# Substitutions in a nanobody against a Novosphingobium toxin

The target is a toxin from Novosphingobium, with this sequence: MRVLEFSRAAVADLARIWRYSSANWGAQQADCYARELRYACRQLADGRKIGRMTIAQDGMFKLRSGAHMIYYRMTTKQVTVIRVLHAKQDVDRHL

The starting nanobody, numbered sequentially like the target, is: QVQLQESGGGLVQAGGSLRLSCAASGRTFSNYDIGWFRQAPGKEREFVATVGGTLRYRVYADFVKGRFTLSRDNAKNMVYLQMNSLKPEDTAVYYCGAIREGGILDSVEDVAYWGQGTQVTVSS

This is the structural model for those sequences.
């Protein structure tokens, strides 16, 4: 089981997603969606989900969760979430 | 309602170590994300590190650089901050805080409940 860590940038991304979701669908829905994103990150660290390798950087992976893409690095001991970006224009070129 | 109590502060020489503890009352403590923050004289309170409640994720301020490690003991309702390789600039009052649901993990403004603080003094 790997340690799950968030970069400061990923924390800022999650905060922005919460604010947007809260403004559009209310705090309860924003909390639920944010919880789902964080749970997906936990599943990556637990090995229950595996993302795709990005073309842009060695060791960088991505996983879709809802409307967002989770970008992360992975070692044998740790998953570090680097960014959580909207999937519309932030989706890597698919294979 | 959560009550928080820090302990483990003290005087230590540069290069030394301390382990801070954050004890809480109440069954809901285990569900809160718990952050550590610090305040040096004349400065604003700043983020140090946060450990998640149920999902156990972690985030550290950049200045930590692997010197500090969070741990959480659910059986004792405790969060620990192990501080190694301490420097004089780490001198501050350290606070633990329970972060409100939906709160930003590294934001002072999103802390719902604060402890009273524990003094850490690192001499050169």
């Amino acid at each position: 089981m790997r340690v799950l860590e968030f970069s400061r940038a990923a924390v800022a991304d999650l905060a922005r997603i919460w604010r947007y979701s809260s403004a559009n669908w209310g705090a309860q829905q924003a909390d639920c969606y944010a919880r789902e994103l964080r749970y997906a990150c936990r599943q990556l660290a637990d090995g229950r989900k595996i993302g795709r390798m990005t073309i842009a950087q060695d060791g960088m992976f991505k996983l879709r969760s809802g409307a967002h893409m989770i970008y992360y690095r992975m070692t044998t001991k740790q998953v570090t979430v680097i960014r959580v970006l909207h999937a519309k224009q932030d989706v890597d070129r698919h294979l | 309602q959560v009550q928080l109590q820090e302990s483990g502060g003290g005087l230590v020489q540069a290069g030394g170590s301390l382990r801070l503890s954050c004890a809480a009352s109440g069954r809901t403590f285990s569900n809160y994300d718990i952050g550590w923050f610090r305040q040096a004289p004349g400065k604003e309170r700043e983020f140090v590190a946060t450990v998640g409640g149920t999902l156990r994720y972690r985030v550290y301020a950049d200045f930590v650089k692997g010197r500090f490690t969070l741990s959480r003991d659910n059986a004792k309702n405790m969060v620990y901050l192990q501080m190694n390789s301490l420097k004089p600039e780490d001198t501050a009052v350290y606070y633990c805080g329970a972060i409100r649901e939906g709160g930003i993990l590294d934001s002072v403004e999103d802390v719902a409940y604060w402890g009273q603080g524990t003094q850490v003094t690192v001499s050169s």

All structures and binding outcomes here are computed predictions, not measurements.

## Mutant 1

The starting nanobody is the template, meaning the best design so far. Changing Leu55 to Pro in CDR2, with Glu101 to Asp, Leu105 to Trp and Asp106 to Asn in CDR3, gives a far poorer predicted binder.

No reliable pose emerges. In the template, Leu55 lies against the target's Arg38, Tyr39 and Arg42, and Leu105 against its Val11. Glu101 and Asp106 form salt bridges to the target's Arg35 and Arg8, respectively. Proline restricts the backbone and asparagine removes a charge, but neither can be singled out.

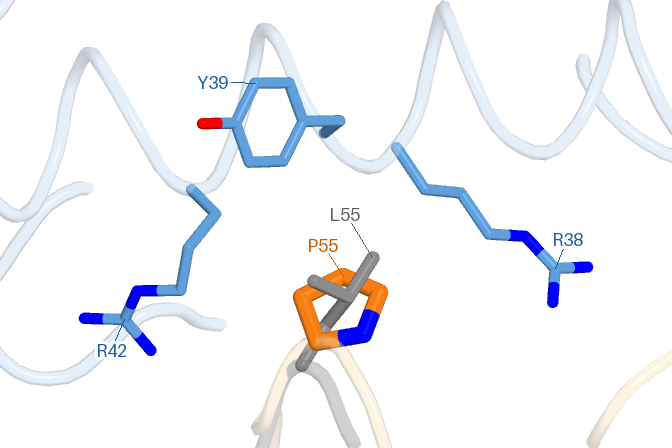
Leu55 to Pro, overlaid on the template's pose near target Arg38, Tyr39 and Arg42, with the old side chain gray, the new one orange and target residues blue. Here and below, any dashes link polar atoms that lie close in one sampled model; the text counts only contacts that most of the models share.

## Mutant 2

With Glu101 to Trp alone, the design ranks far lower.

The glutamate pairs with the target's Arg35, although it also sits near the like-charged target Asp31. Tryptophan would remove that repulsion, yet the complex cannot be placed with confidence. A bulky, neutral ring may suit this charged patch poorly.

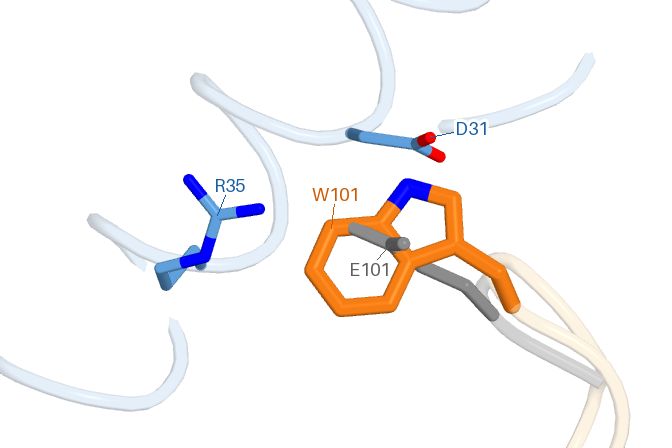
Glu101 to Trp, overlaid on the template's pose beside target Asp31 and Arg35.

## Mutant 3

Asn31 to Thr in CDR1, together with Ile99 to Leu, Gly102 to Phe and Leu105 to Phe in CDR3, makes a poorer predicted binder.

Nanobody positions 31 and 99 have no lasting contact before or after. Phe102 meets the target's Asp31, Arg35 and Arg38, while Phe105 reaches beyond target Val11 to Leu14 and Arg38. The nanobody's Tyr57, however, loses its packing and hydrogen bond with Arg38. The new rings may displace existing contacts as they add their own.

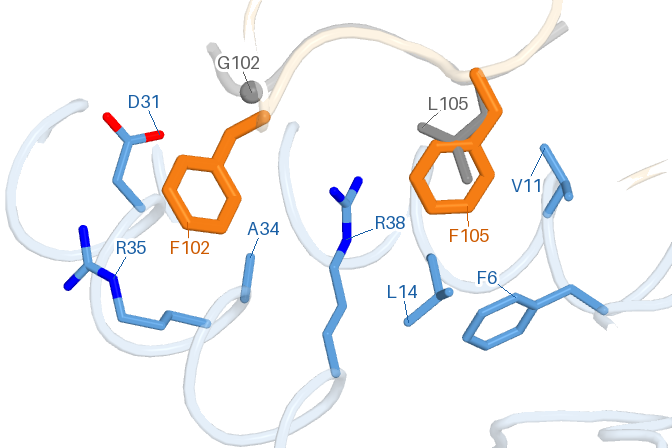
Leu105 to Phe and Gly102 to Phe, with target Val11, Leu14, Asp31, Arg35 and Arg38.

## Mutant 4

This mutant combines Arg56 to Lys, Tyr57 to Arg and Val59 to Ile in CDR2 with Asp106 to Val. It ranks far lower.

Its pose is uncertain. In the template, Tyr57 rests on the target's Leu4, Phe6 and Arg38, and Val59 on its Phe6 and Val11. Arginine at 57 could bring like charges together, and valine at 106 cannot form the salt bridge to target Arg8.

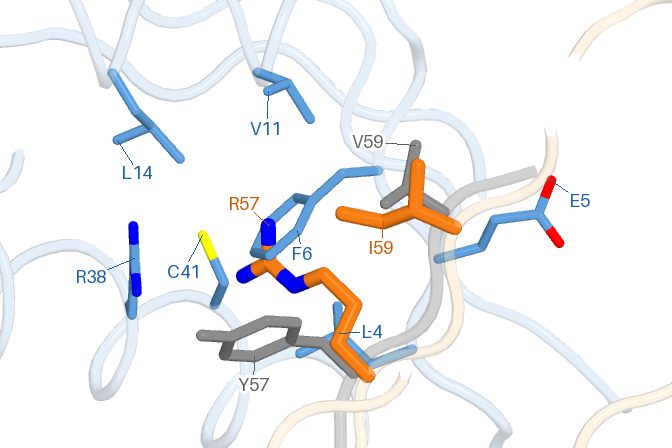
Tyr57 to Arg and Val59 to Ile, overlaid on the template's pose near target Leu4, Phe6, Val11 and Arg38.

## Mutant 5

Leu55 to Ile, Tyr57 to Leu, Arg58 to Ser and Ile104 to Leu together yield a much poorer predicted binder.

There is no dependable pose to inspect. The template's Arg58 hydrogen bonds, backbone to backbone, with Leu4 and Phe6 in a target strand, and its Ile104 touches target Ala15 in a helix. The substitutions at 55, 57 and 104 stay hydrophobic, so shape may matter here.

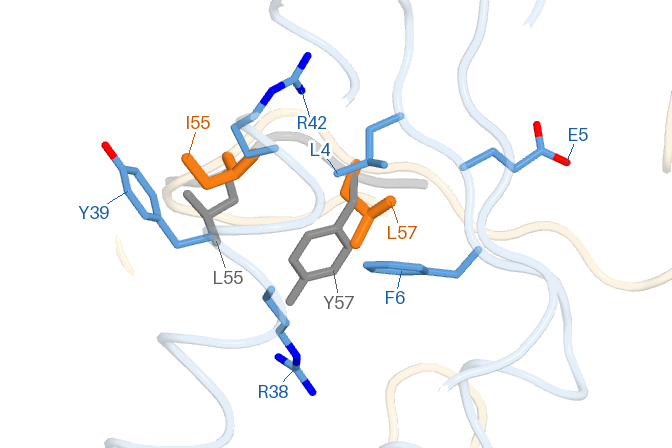
Leu55 to Ile and Tyr57 to Leu, overlaid on the template's pose near target Leu4, Phe6, Arg38 and Arg42.

## Mutant 6

Carrying Arg56 to Gly, Gly102 to Phe, Leu105 to Phe and Ala112 to Leu, this mutant ranks lower.

Gly102 only grazes the target's Trp18 and Asp31, whereas Phe102 covers both, plus Ala34, Arg35 and Arg38. Phe105 stays on target Val11, and positions 56 and 112 make little or no contact. The nanobody's Asp106 stops packing against target Arg8, but the contacts do not clearly explain the drop.

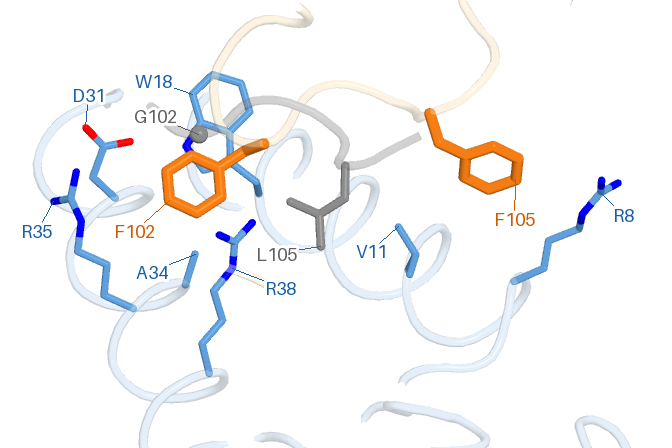
Gly102 to Phe and Leu105 to Phe, with target Val11, Trp18, Asp31, Arg35 and Arg38.

## Mutant 7

Arg56 to His leaves the ranking about the same.

Both side chains merely brush the target's Leu4 and Arg42, which suggests that this CDR2 position contributes little directly. The template is unchanged.

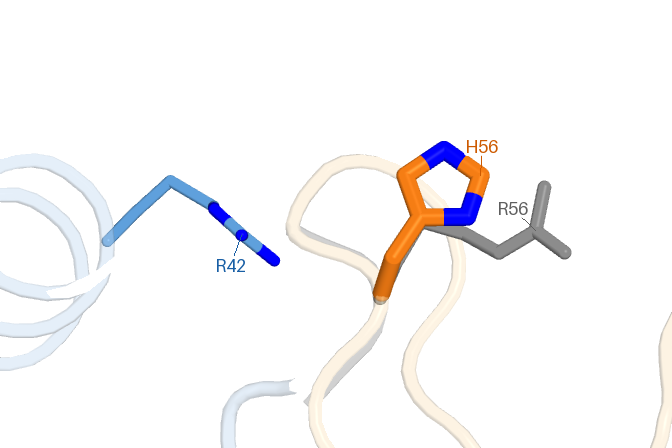
Arg56 to His beside target Arg42.

## Mutant 8

The substitutions Leu55 to Phe, Tyr57 to Arg, Arg58 to Glu and Asp106 to Ala send the design far down the ranking.

No convincing pose is found. Glutamate at 58 could face repulsion from Glu5 in the target strand, while alanine at 106 gives up the pairing with target Arg8. With CDR2 so heavily altered, the cause remains open.

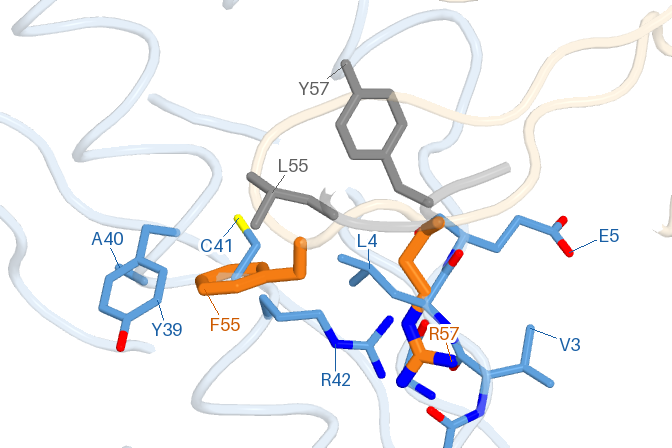
Leu55 to Phe and Tyr57 to Arg, overlaid on the template's pose near target Leu4, Glu5, Tyr39 and Arg42.

## Mutant 9

Ile104 to Leu, on its own, produces a far poorer predicted binder.

Both isomers sit against the target's Ala15. The nanobody's Glu101 loses its salt bridge to target Arg35, but the contacts hardly account for so large a fall. Isoleucine branches closer to the backbone than leucine and may help set the shape of CDR3.

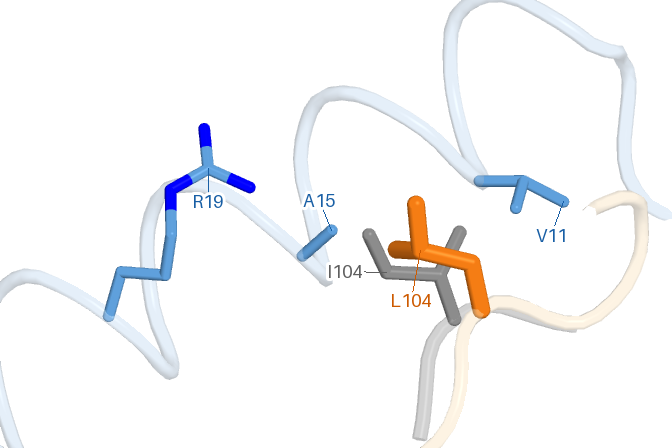
Ile104 to Leu near target Val11, Ala15 and Arg19.

## Mutant 10

Gly103 to Leu, in CDR3, gives a better predicted binder and becomes the template.

The glycine makes only glancing contact with the target's Arg38. Leucine lies against target Trp18, and covering that aromatic ring with a nonpolar side chain plausibly explains the gain. The interface also rearranges: target Arg38 gains a hydrogen bond to the backbone of nanobody Gly102, but loses its salt bridge to nanobody Asp33 and its hydrogen bond to Tyr57. Nanobody Arg56 now sits near the like-charged target Arg42.

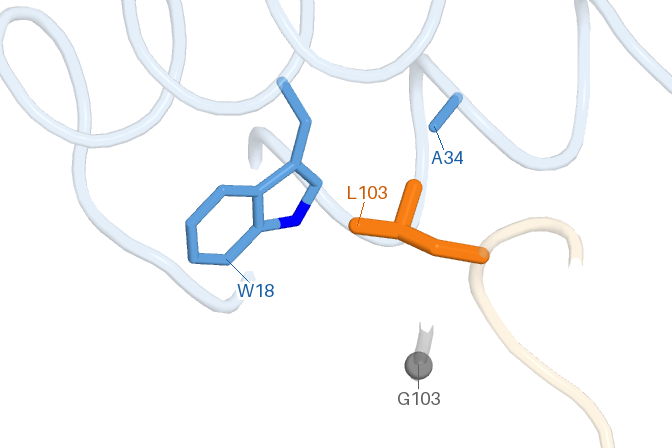
Gly103 to Leu near target Trp18 and Ala34, with the previous nanobody overlaid on the new pose.

## Mutant 11

Adding Arg56 to Asn, Ile99 to Arg, Glu101 to Asp and Gly102 to Phe makes a design that ranks higher. All four pass into the template alongside Leu103.

Asn56 removes the positive charge near the target's Arg42. Glu101 has no stable partner in the previous template, whereas the shorter Asp101 forms a salt bridge with target Arg38. Phe102 joins Leu103 on target Trp18, and the hydrogen bond to Arg38 passes from the backbone of 102 to that of 103. Position 99 still makes no lasting contact.

No substitution can take sole credit. Asp101 and Phe102 both appear in earlier, lower-ranking mutants, so their value may depend on their neighbors.

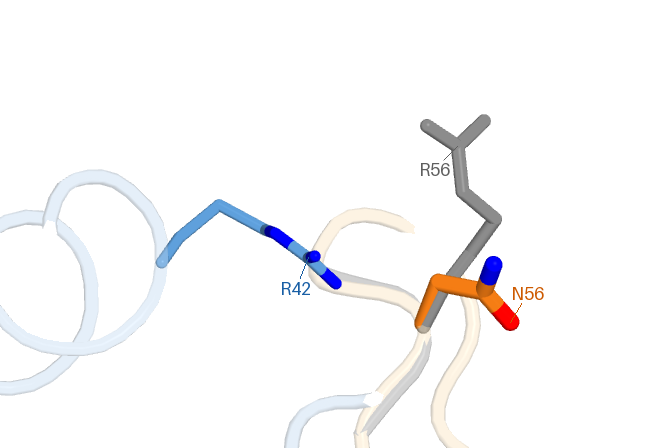
Arg56 to Asn beside target Arg42.

## Mutant 12

With Leu55 to Ile, Phe102 to Leu, Leu103 to Ile and Asp106 to Ser, the mutant is a far poorer predicted binder.

Ile55 touches the target's Tyr39 and Arg42 but lacks leucine's backbone hydrogen bond to Arg42. Ile103 remains on target Trp18, while Leu102 leaves it. Ser106 scarcely reaches target Arg8, and nanobody Asp101 loses its salt bridge to Arg38. These lost charge pairs may outweigh the new backbone hydrogen bonds that form.

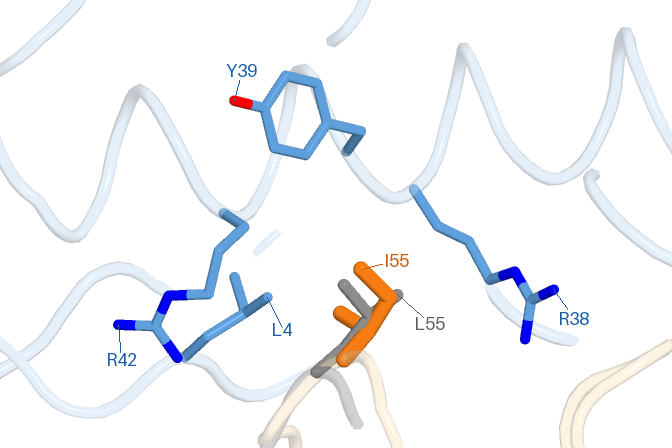
Leu55 to Ile near target Leu4, Arg38, Tyr39 and Arg42.

## Mutant 13

Rewriting CDR2 with Asn56 to His, Tyr57 to Asn, Arg58 to Leu and Val59 to Met lowers the ranking sharply.

Asn57 still meets the target's Leu4 and Phe6, and Leu58 keeps the backbone pairing, though not arginine's contact with target Glu5. Met59 extends to target Arg8, which loses its contact with framework Phe47. New salt bridges even appear, from nanobody Asp33 to target Arg38 and from nanobody Lys65 to Glu5. The contacts leave the size of the decline unexplained.

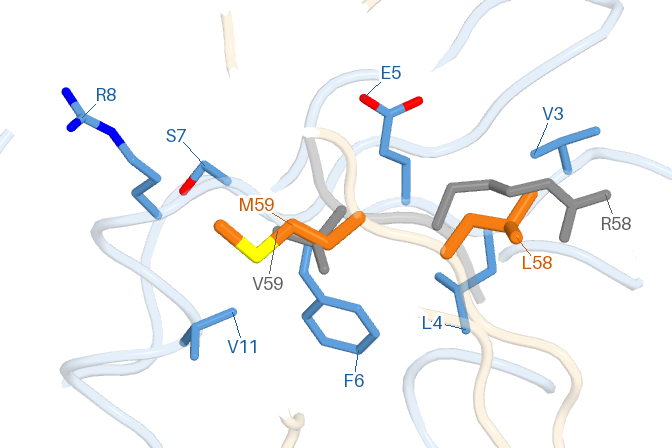
Arg58 to Leu and Val59 to Met, with target Leu4, Glu5, Phe6, Arg8 and Val11.

## Mutant 14

The single substitution Asp106 to Gln results in a much poorer predicted binder.

Glutamine keeps the contact with the target's Val11 and hydrogen bonds to its Arg8, but cannot form a salt bridge. A neutral hydrogen bond appears to be no replacement for the charge pair, although the longer side chain may also matter.

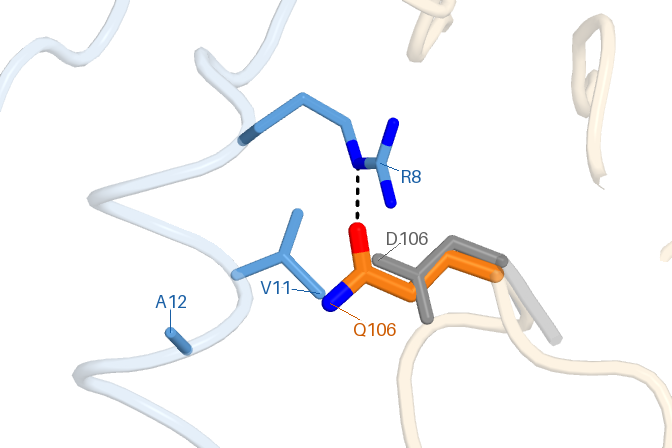
Asp106 to Gln near target Arg8, Val11 and Ala12.

## Mutant 15

Val59 to Ile, Phe102 to Tyr, Leu103 to Ser and Asp106 to Ala give a design that ranks far lower.

The pose is too uncertain to read. Serine offers the target's Trp18 little nonpolar surface, and alanine leaves its Arg8 without the aspartate. Either could be enough, so little can be learned about the milder substitutions at 59 and 102.

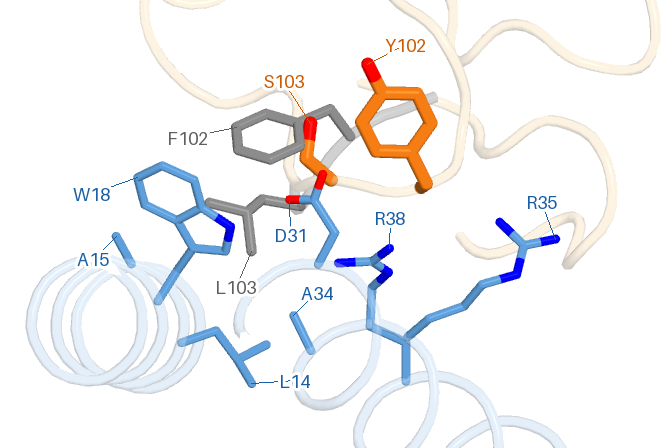
Leu103 to Ser and Phe102 to Tyr, with target Leu14, Trp18, Asp31 and Arg38.

## Mutant 16

When CDR3 takes Phe102 to Leu, Leu103 to Phe, Ile104 to Val and Asp106 to Tyr, the design ranks much lower.

Phe103 still covers the target's Trp18, but Leu102 does not. The template's Ile104 spans target Phe6, Val11 and Leu14, whereas the smaller valine reaches only Val11. Tyr106 also touches Val11 but gives up the salt bridge to target Arg8. Thinner packing and the missing charge probably both contribute.

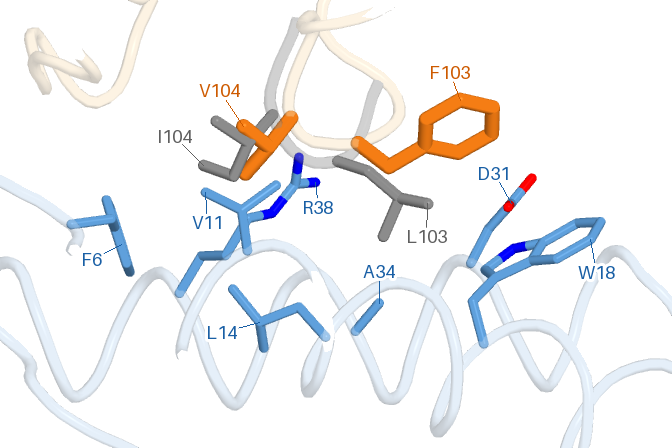
Ile104 to Val and Leu103 to Phe, with target Phe6, Val11, Leu14 and Trp18.

## Mutant 17

Leu55 to Arg, Arg58 to Tyr, Asp101 to Tyr and Leu103 to Phe make a far poorer predicted binder.

No trustworthy pose results. Arg55 would put a positive charge beside the target's Arg38 and Arg42, while Tyr101 removes the acid paired with Arg38. Both could be unfavorable, though neither is tested alone.

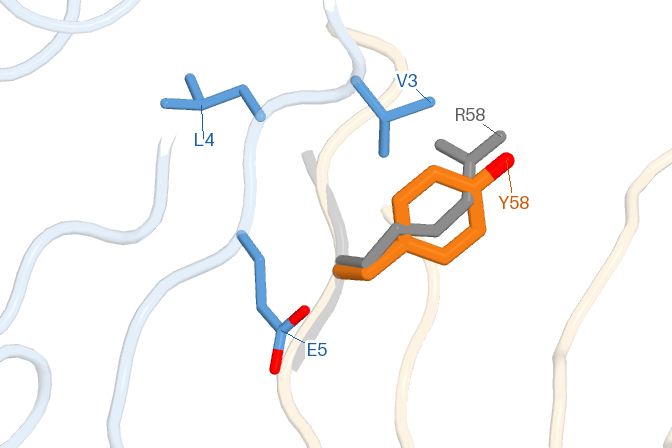
Arg58 to Tyr beside target Val3, Leu4 and Glu5.

## What the predictions favor

The best design is mutant 11, which carries Arg56 to Asn, Ile99 to Arg, Glu101 to Asp, Gly102 to Phe and Gly103 to Leu. It ranks far higher than the start, and its interface is modelled with confidence.

Its sequence is: QVQLQESGGGLVQAGGSLRLSCAASGRTFSNYDIGWFRQAPGKEREFVATVGGTLNYRVYADFVKGRFTLSRDNAKNMVYLQMNSLKPEDTAVYYCGARRDFLILDSVEDVAYWGQGTQVTVSS

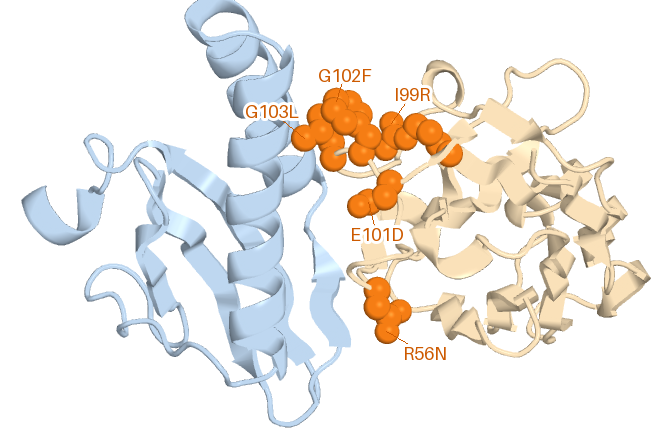
The final complex, with the target pale blue, the nanobody pale orange and the side chains that differ from the start as orange spheres.

Against the target's helices, the predictions favor a hydrophobic stretch of CDR3 flanked by acids. Leu103 and Phe102 cover target Trp18, with the clearest evidence for Leu103, and Ile104 rests on target Phe6, Val11 and Leu14. Asp106 pairs with target Arg8, and Asp101 with target Arg38.

In CDR2, they favor keeping the backbone pairing of Arg58 with the target's strand, Tyr57 on target Leu4 and Phe6, Val59 on target Val11, and Leu55 against target Arg38 and Arg42. Framework Phe47 and Tyr60 support target Arg8 and Glu5, respectively. Position 56 seems tolerant, and a neutral residue there avoids like charge near Arg42.

The predictions argue against neutralizing Asp106, placing a bulky aromatic residue at 101, or replacing Ile104, even with leucine. Every mutant altering 55, 57, 58 or 59 also ranks far lower, though always with other substitutions present, so the needs of those individual positions are less certain.